User: The target is a transposase from Xanthomonas, possibly just one domain of it.

Target sequence: MRDLRAQWDCTRRLGDEEWTQIAASLPGRLGSRARNATETRRFVESVLWVAATGARWTCVPAAAFGPWHGVYVRFARWAQRDAWRHVVGALQDPALRTALAALVAAYLDERCRREVLQRLEDAAPALQDPSDPLPRHGVA

Starting nanobody, numbered sequentially along the chain: QVQLVETGGGLVQPGGSLRLSCTASGFTVSSYNMTWYRQAPGKQRELVAVILSYGDTANYTDSVRGRFTISRDNTKNMVYLQMNSLKPEDTAVYYCNVLGSNSWGQGTQVTVSS

Backbone model:
Amino acid sequence: MRDLRAQWDCTRRLGDEEWTQIAASLPGRLGSRARNATETRRFVESVLWVAATGARWTCVPAAAFGPWHGVYVRFARWAQRDAWRHVVGALQDPALRTALAALVAAYLDERCRREVLQRLEDAAPALQDPSDPLPRHGVA
Amino acid sequence: QVQLVETGGGLVQPGGSLRLSCTASGFTVSSYNMTWYRQAPGKQRELVAVILSYGDTANYTDSVRGRFTISRDNTKNMVYLQMNSLKPEDTAVYYCNVLGSNSWGQGTQVTVSS
Repeated sequence: MRDLRAQWDCTRRLGDEEWTQIAASLPGRLGSRARNATETRRFVESVLWVAATGARWTCVPAAAFGPWHGVYVRFARWAQRDAWRHVVGALQDPALRTALAALVAAYLDERCRREVLQRLEDAAPALQDPSDPLPRHGVA
Repeated sequence: QVQLVETGGGLVQPGGSLRLSCTASGFTVSSYNMTWYRQAPGKQRELVAVILSYGDTANYTDSVRGRFTISRDNTKNMVYLQMNSLKPEDTAVYYCNVLGSNSWGQGTQVTVSS
């Protein structure tokens, strides 16, 4: 009800020069694709918005950043490939570096916890778990 | 209406202490990453401290680490900056904000002078 993040200016948080530095920091195909596709910048800015605000992923303003589920899936894929460390290293704002690093760490910790629980369920009769967690912002 | 009001600034001698307060209305501080920034005359606004909504994670710019402590009181919906061992270089207007917001209040003046 009172998630006021939707009232904030959701336009780009990165200047062109800072984005260029971030895109240059990405390795291999991620870097090549980022430099040639405006949508990758929008995606990175959407993740930075989540990191900065502490919002749940479901609060991502779709008008600004597209459907939240797509943003989360791509974020998770980049986290599994350890790609976010390059973005963290290139960011100039120390508060944003801290927030993004924490967001990624929380995702990886939750993924590790889920994997442990799955192994315990596999060692016992399988239980259908329809409540597999929807993506959560790691800082709340 | 979302509002953040900074108080607690003042004149203090080098080595002294102050506690700044940030009163939030219109939202719950525990749900947001909260910051203190400062701006000295003729300089750009710079980060001082951040406290994340996730757990108790806080971070500080190098020049204040070990001297300043950011905290929040969720029952009063407030954020604090405890400033110890103050130096003339800490003289600035201090601002509280939500991380990522470009909306700034009036701030509170801190002056460290003998």

Expert: All structures and binding effects here are computed estimates that only experiments could confirm.

User: Would Gly100Tyr in the binder count as an affinity-maturing substitution?

Expert: No, it is predicted to erode affinity. Gly100 in CDR3 only grazes target Ala52, and with tyrosine there is no reliable pose. The ring may be too bulky here. The starting nanobody remains the working design.

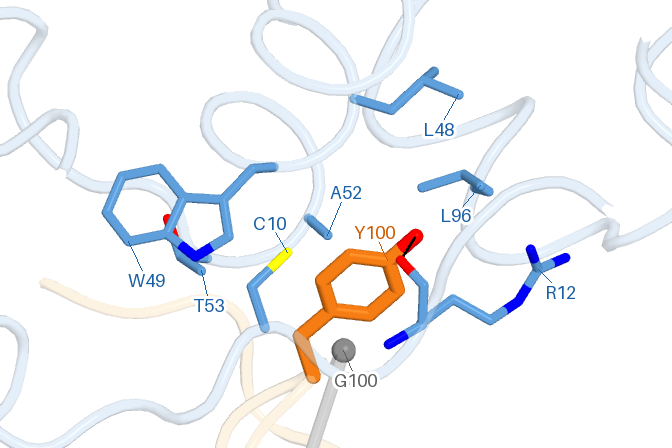
Gly100Tyr near target Arg12, Ala52 and Thr53, with the old side chain gray, the new one orange and target residues blue. Only one of the repeated predictions is pictured each time, with dashes for its possible hydrogen bonds; some don't hold up in repeat predictions, and the text doesn't count them.

User: If we introduce Tyr32Ser and Asn59Thr, should we expect improvement?

Expert: No, expect a decline. Tyr32 in CDR1 hydrogen-bonds to the backbone of target Leu4 and rests against Arg5, while Asn59 in CDR2 hydrogen-bonds to target Thr98. The variant cannot be placed confidently. Shorter side chains may fail to reach these partners, though either substitution could be responsible.

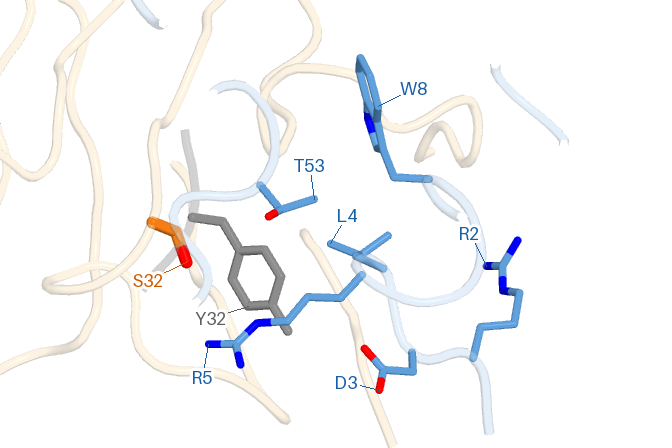
Tyr32Ser beside target Asp3, Leu4 and Arg5.

User: Are Asn33Tyr, Tyr54Met and Gly100Asn together an upgrade?

Expert: No, they are a large predicted downgrade. Asn33 in CDR1 hydrogen-bonds to the backbone of target Ala51 and Ala52, Tyr54 in CDR2 lies against target Ala106, and Gly100 makes little contact. No dependable pose emerges. Losing the asparagine's amide is a plausible cause, but it is not isolated.

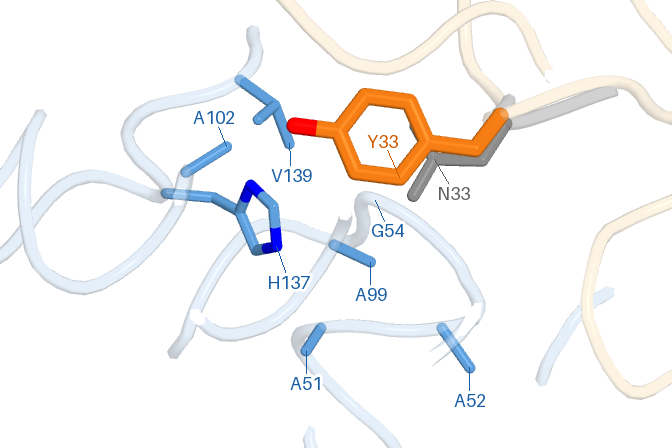
Asn33Tyr overlaid on the working design's pose, near target Ala51, Ala52 and Gly54.

User: Tell me whether Ser31Pro, Asn33Ile and Tyr54Asn improve affinity.

Expert: No, predicted affinity drops sharply, and the binding mode is unresolved. Ser31 in CDR1 makes a backbone hydrogen bond to target Arg5, which proline could disturb by constraining the loop. Isoleucine cannot reproduce Asn33's side-chain hydrogen bonds, and Tyr54 loses the ring that meets target Ala106. Their separate costs are unknown.

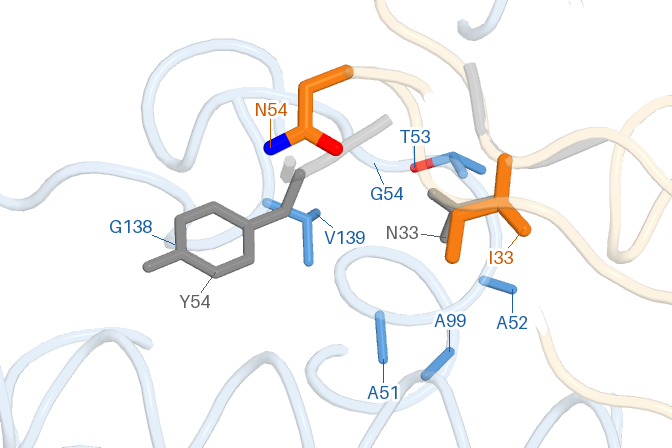
Asn33Ile and Tyr54Asn overlaid on the working design's pose, near target Ala51, Ala52 and Gly54.

User: Would Phe27Tyr with Tyr54Asn mature affinity?

Expert: Yes, the pair is predicted to mature it and enters the working design. Tyr27 in CDR1 sits against target Leu4, as phenylalanine does. Asn54 only brushes target Ala106, and binder Val98 loses contact with target Trp8. These contacts don't explain the gain, and neither substitution can take sole credit.

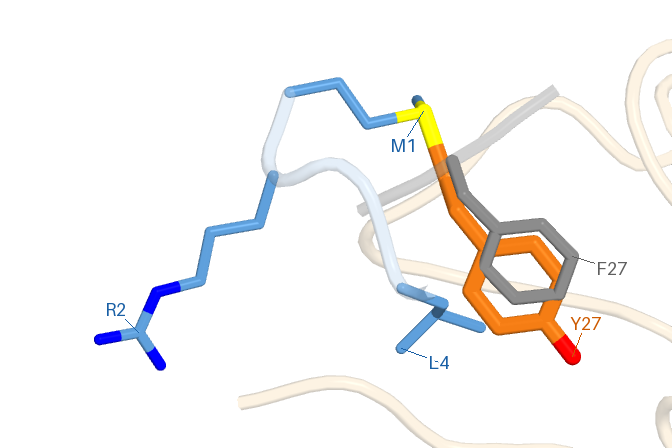
Phe27Tyr beside target Met1, Arg2 and Leu4.

User: Should we expect improvement from Asn33Thr and Gly100Val?

Expert: No, expect a steep decline. In the working design, Asn33 bonds to the backbone of target Ala51 and Ala52, and Gly100's backbone now bonds to target Arg12. The variant has no trustworthy pose. Threonine may be too short to replace asparagine, but this trial alone cannot separate the substitutions.

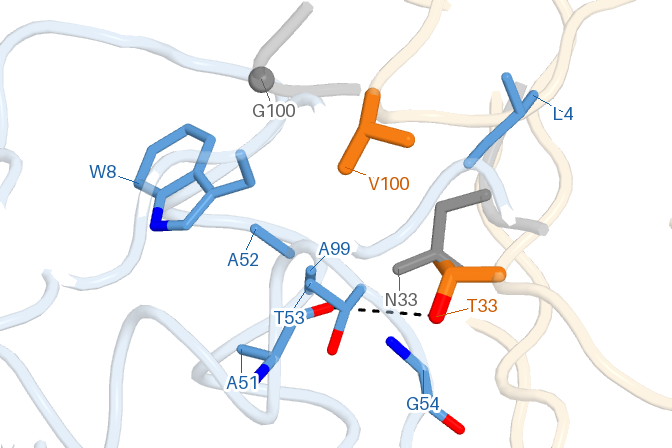
Asn33Thr and Gly100Val near target Trp8, Ala51, Ala52 and Thr53.

User: Is Gly100Val alone an upgrade?

Expert: Yes, it is a predicted upgrade and is carried forward. Val100 nestles against target Trp8, Ala52 and Thr53, and its backbone hydrogen bond goes to Arg13 instead of Arg12. Binder Tyr37 loses a hydrogen bond to target Asp93. A compact hydrophobic side chain seems to fill space that glycine leaves empty and tyrosine may overcrowd. This also points to Asn33Thr as the problem in the previous trial.

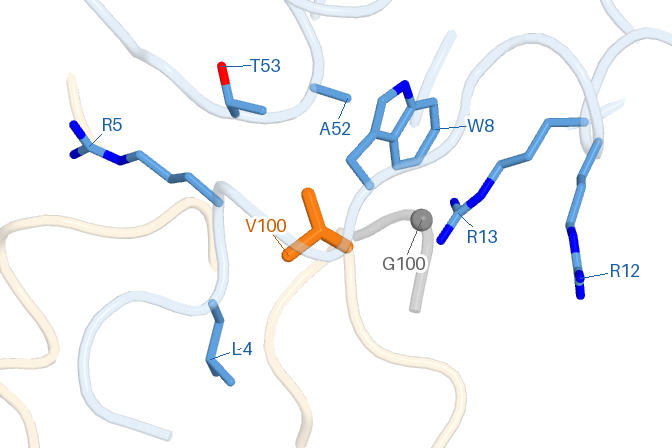
Gly100Val among target Trp8, Arg13, Ala52 and Thr53.

User: Do Asn54His and Val98Met improve affinity?

Expert: No, predicted affinity is about steady, so neither is kept. Asn54 hydrogen-bonds to target His137, whereas His54 finds no lasting partner. Met98 in CDR3 touches target Leu4 just as valine does. Binder Tyr32 and Leu52 lose packing against target Arg5 and Thr98, respectively, with little net effect.

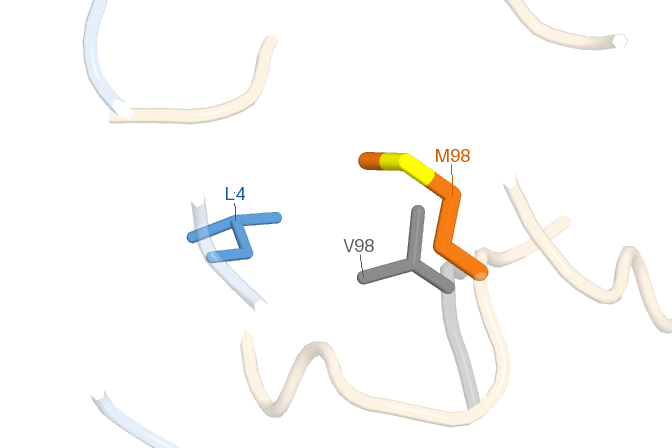
Val98Met beside target Leu4.

User: Would Asn102Glu be an affinity-maturing substitution?

Expert: No, it erodes predicted affinity. Asn102 in CDR3 has no stable target contact, while glutamate forms a salt bridge with target Arg12. That new contact doesn't explain the decline, although pairing charges does not always repay the cost of removing their surrounding water.

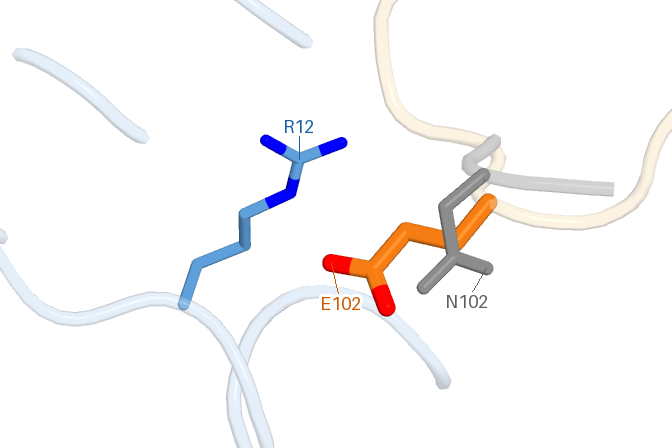
Asn102Glu beside target Arg12.

User: If we introduce Asn54His, Gly55Pro and Asn102Glu together, should the binder improve?

Expert: Yes, a large improvement is expected, and all three join the working design. In place of Asn54's bond to target His137, His54 hydrogen-bonds to the target's Gly54 backbone and to Arg56, which it also leans against. Pro55 in CDR2 meets target Ala106, where glycine has no steady contact. Glu102 forms a salt bridge, this time with target Arg13.

Binder Leu52 shifts from target Thr98 to Ala102 and Leu103, and binder Leu47 picks up Thr98. Binder Asn59 loses a hydrogen bond to Thr98, and Tyr32 loses its packing on target Arg5. Proline may stiffen CDR2 in a shape that suits histidine. However, Gly55Pro is not tested alone here, so the credit belongs to the combination.

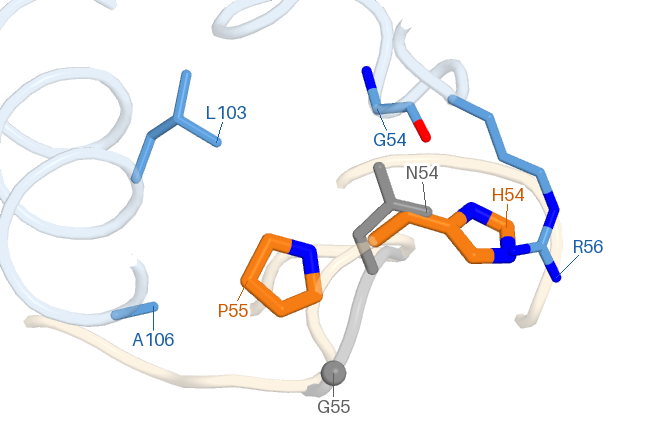
Asn54His and Gly55Pro near target Gly54, Arg56, Leu103 and Ala106, with the previous binder overlaid on the new pose.

User: Are Asn33Phe, Val50Ser and Ser53His an upgrade?

Expert: No, they are a major predicted downgrade, with no credible pose. Phenylalanine cannot make Asn33's hydrogen bonds to target Ala51 and Ala52. In CDR2, serine removes Val50's hydrophobic surface facing target Thr98, and histidine adds bulk where Ser53 meets target Gly54. Any of these could contribute.

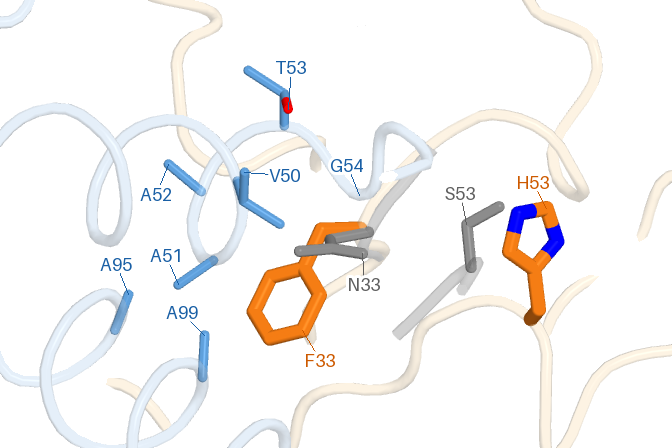
Asn33Phe and Ser53His overlaid on the working design's pose, near target Ala51, Ala52 and Gly54.

User: Tell me whether Ser53Asn and Leu99Ser raise affinity.

Expert: No, computed affinity falls a long way, and the variant cannot be placed reliably. Ser53 touches target Gly54, while Leu99 in CDR3 rests on target Ala52 and Ala95. A small polar serine probably covers those methyl groups poorly, though Ser53Asn may share the blame.

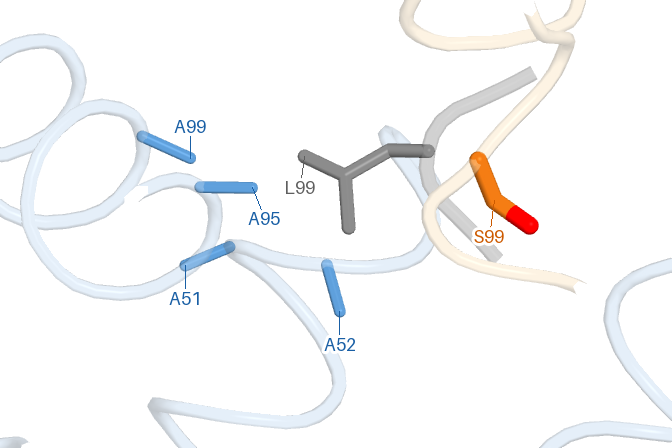
Leu99Ser overlaid on the working design's pose, near target Ala52 and Ala95.

User: Would Ser31Asn, Ser53Asn and Leu99Ile mature affinity?

Expert: No, they are predicted to erode it severely. Ile99 keeps leucine's contacts, and Asn53 adds a hydrogen bond to the backbone of target Gly54, but binder His54 loses its own bond there. Asn31 gives up the backbone bond to target Arg5 and only skims Thr53. Binder Asn33 loses its bond to target Ala52, and Leu52 leaves target Leu103. Even conservative substitutions can apparently unsettle their neighbours.

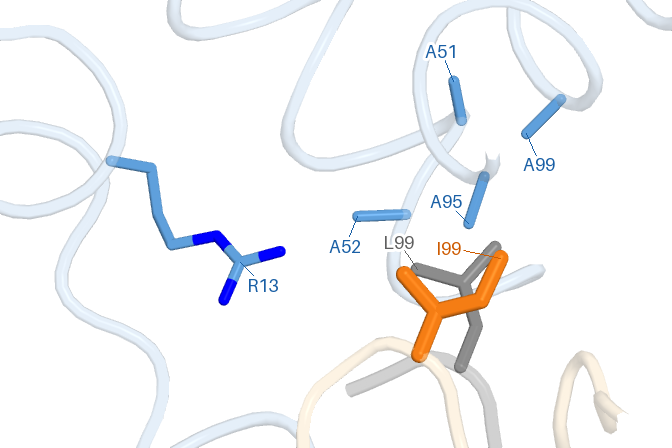
Leu99Ile near target Ala52 and Ala95.

User: Should we expect improvement from Val50Met and His54Trp?

Expert: No, expect a large decline. Met50 extends valine's contact with target Thr98 to Ala95 and Ala99. Trp54, however, loses histidine's interactions with target Gly54 and Arg56 and merely grazes Leu103. Binder Leu52 slips off Leu103, and Asn59 loses its bond to the target's Thr98 backbone and its contact with Ala102. The added bulk may push CDR2 out of position.

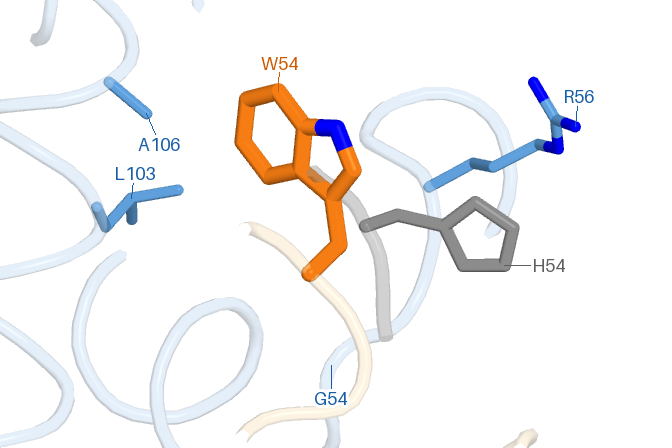
His54Trp near target Gly54, Arg56, Leu103 and Ala106.

User: Is Tyr27Trp with Tyr32Arg an upgrade?

Expert: No, it is a substantial predicted downgrade. Both tyrosines lie against target Leu4, and Tyr32 hydrogen-bonds to target Asp3. Trp27 makes no lasting contact, while Arg32 brings a positive charge close to target Arg5. Binder Val50 gains contact with target Ala99, but Asn33 loses its bond to target Ala52. Lost packing and repulsion probably both matter.

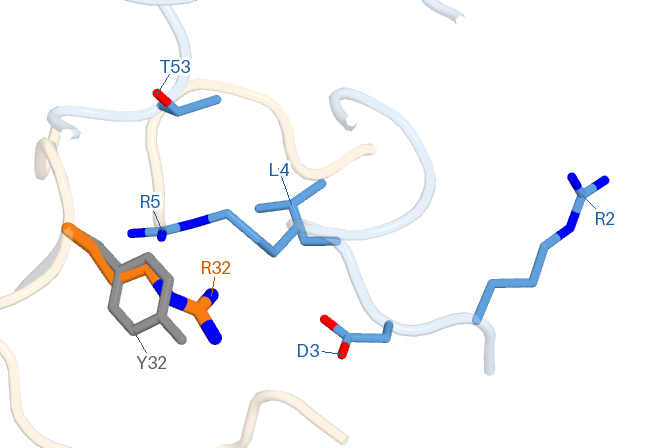
Tyr32Arg beside target Asp3, Leu4 and Arg5.

User: Do Asn33Gly and Pro55Ala improve affinity?

Expert: No, predicted affinity drops heavily, and no convincing pose remains. Glycine removes the amide that bonds to target Ala51 and Ala52. Alanine removes the proline ring that meets target Ala106 and may loosen CDR2. Their effects cannot be separated.

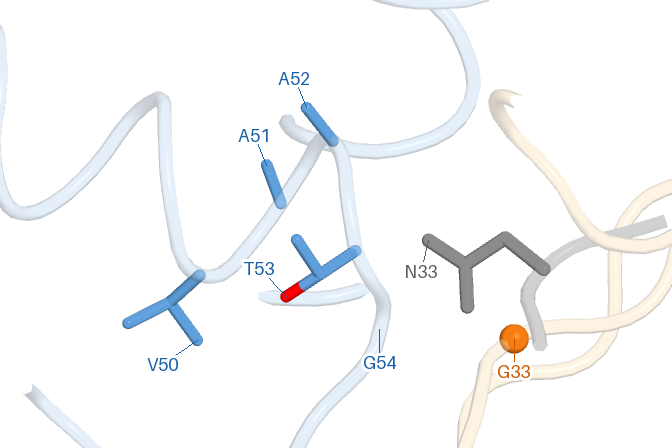
Asn33Gly overlaid on the working design's pose, near target Ala51, Ala52 and Thr53.

User: Which design is best overall, and what does this target want?

Expert: The best carries Phe27Tyr, Tyr54His (by way of asparagine), Gly55Pro, Gly100Val and Asn102Glu. It is predicted to bind far better than the starting nanobody, with a confidently modelled interface.

Final sequence: QVQLVETGGGLVQPGGSLRLSCTASGYTVSSYNMTWYRQAPGKQRELVAVILSHPDTANYTDSVRGRFTISRDNTKNMVYLQMNSLKPEDTAVYYCNVLVSESWGQGTQVTVSS

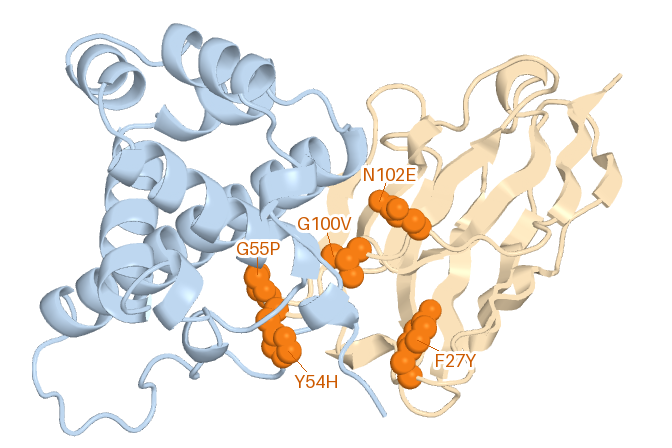
The final complex, with the target pale blue, the binder pale orange and side chains that differ from the start as orange spheres.

The predictions favor keeping binder Asn33, whose amide bonds to the backbone of target Ala51 and Ala52. Every variant replacing it fares far worse, although each includes other substitutions. They also favor tyrosines at binder positions 27 and 32 around target Leu4, Leu99 against target Ala52 and Ala95, and compact Val100 beside target Trp8.

Along the target's alanine-rich stretch from Ala95 to Ala106, they favor hydrophobic Leu47, Val50, Leu52 and Pro55, with Asn59 supplying a hydrogen bond. Binder His54, facing target Gly54 and Arg56, and Glu102, facing target Arg13, are favored in combination with Pro55.

They argue against tyrosine at binder position 100 and, less certainly because the substitutions come in groups, against tryptophan at 27 or 54, replacing Ser53, a polar residue at 99, or a positive charge near target Arg5.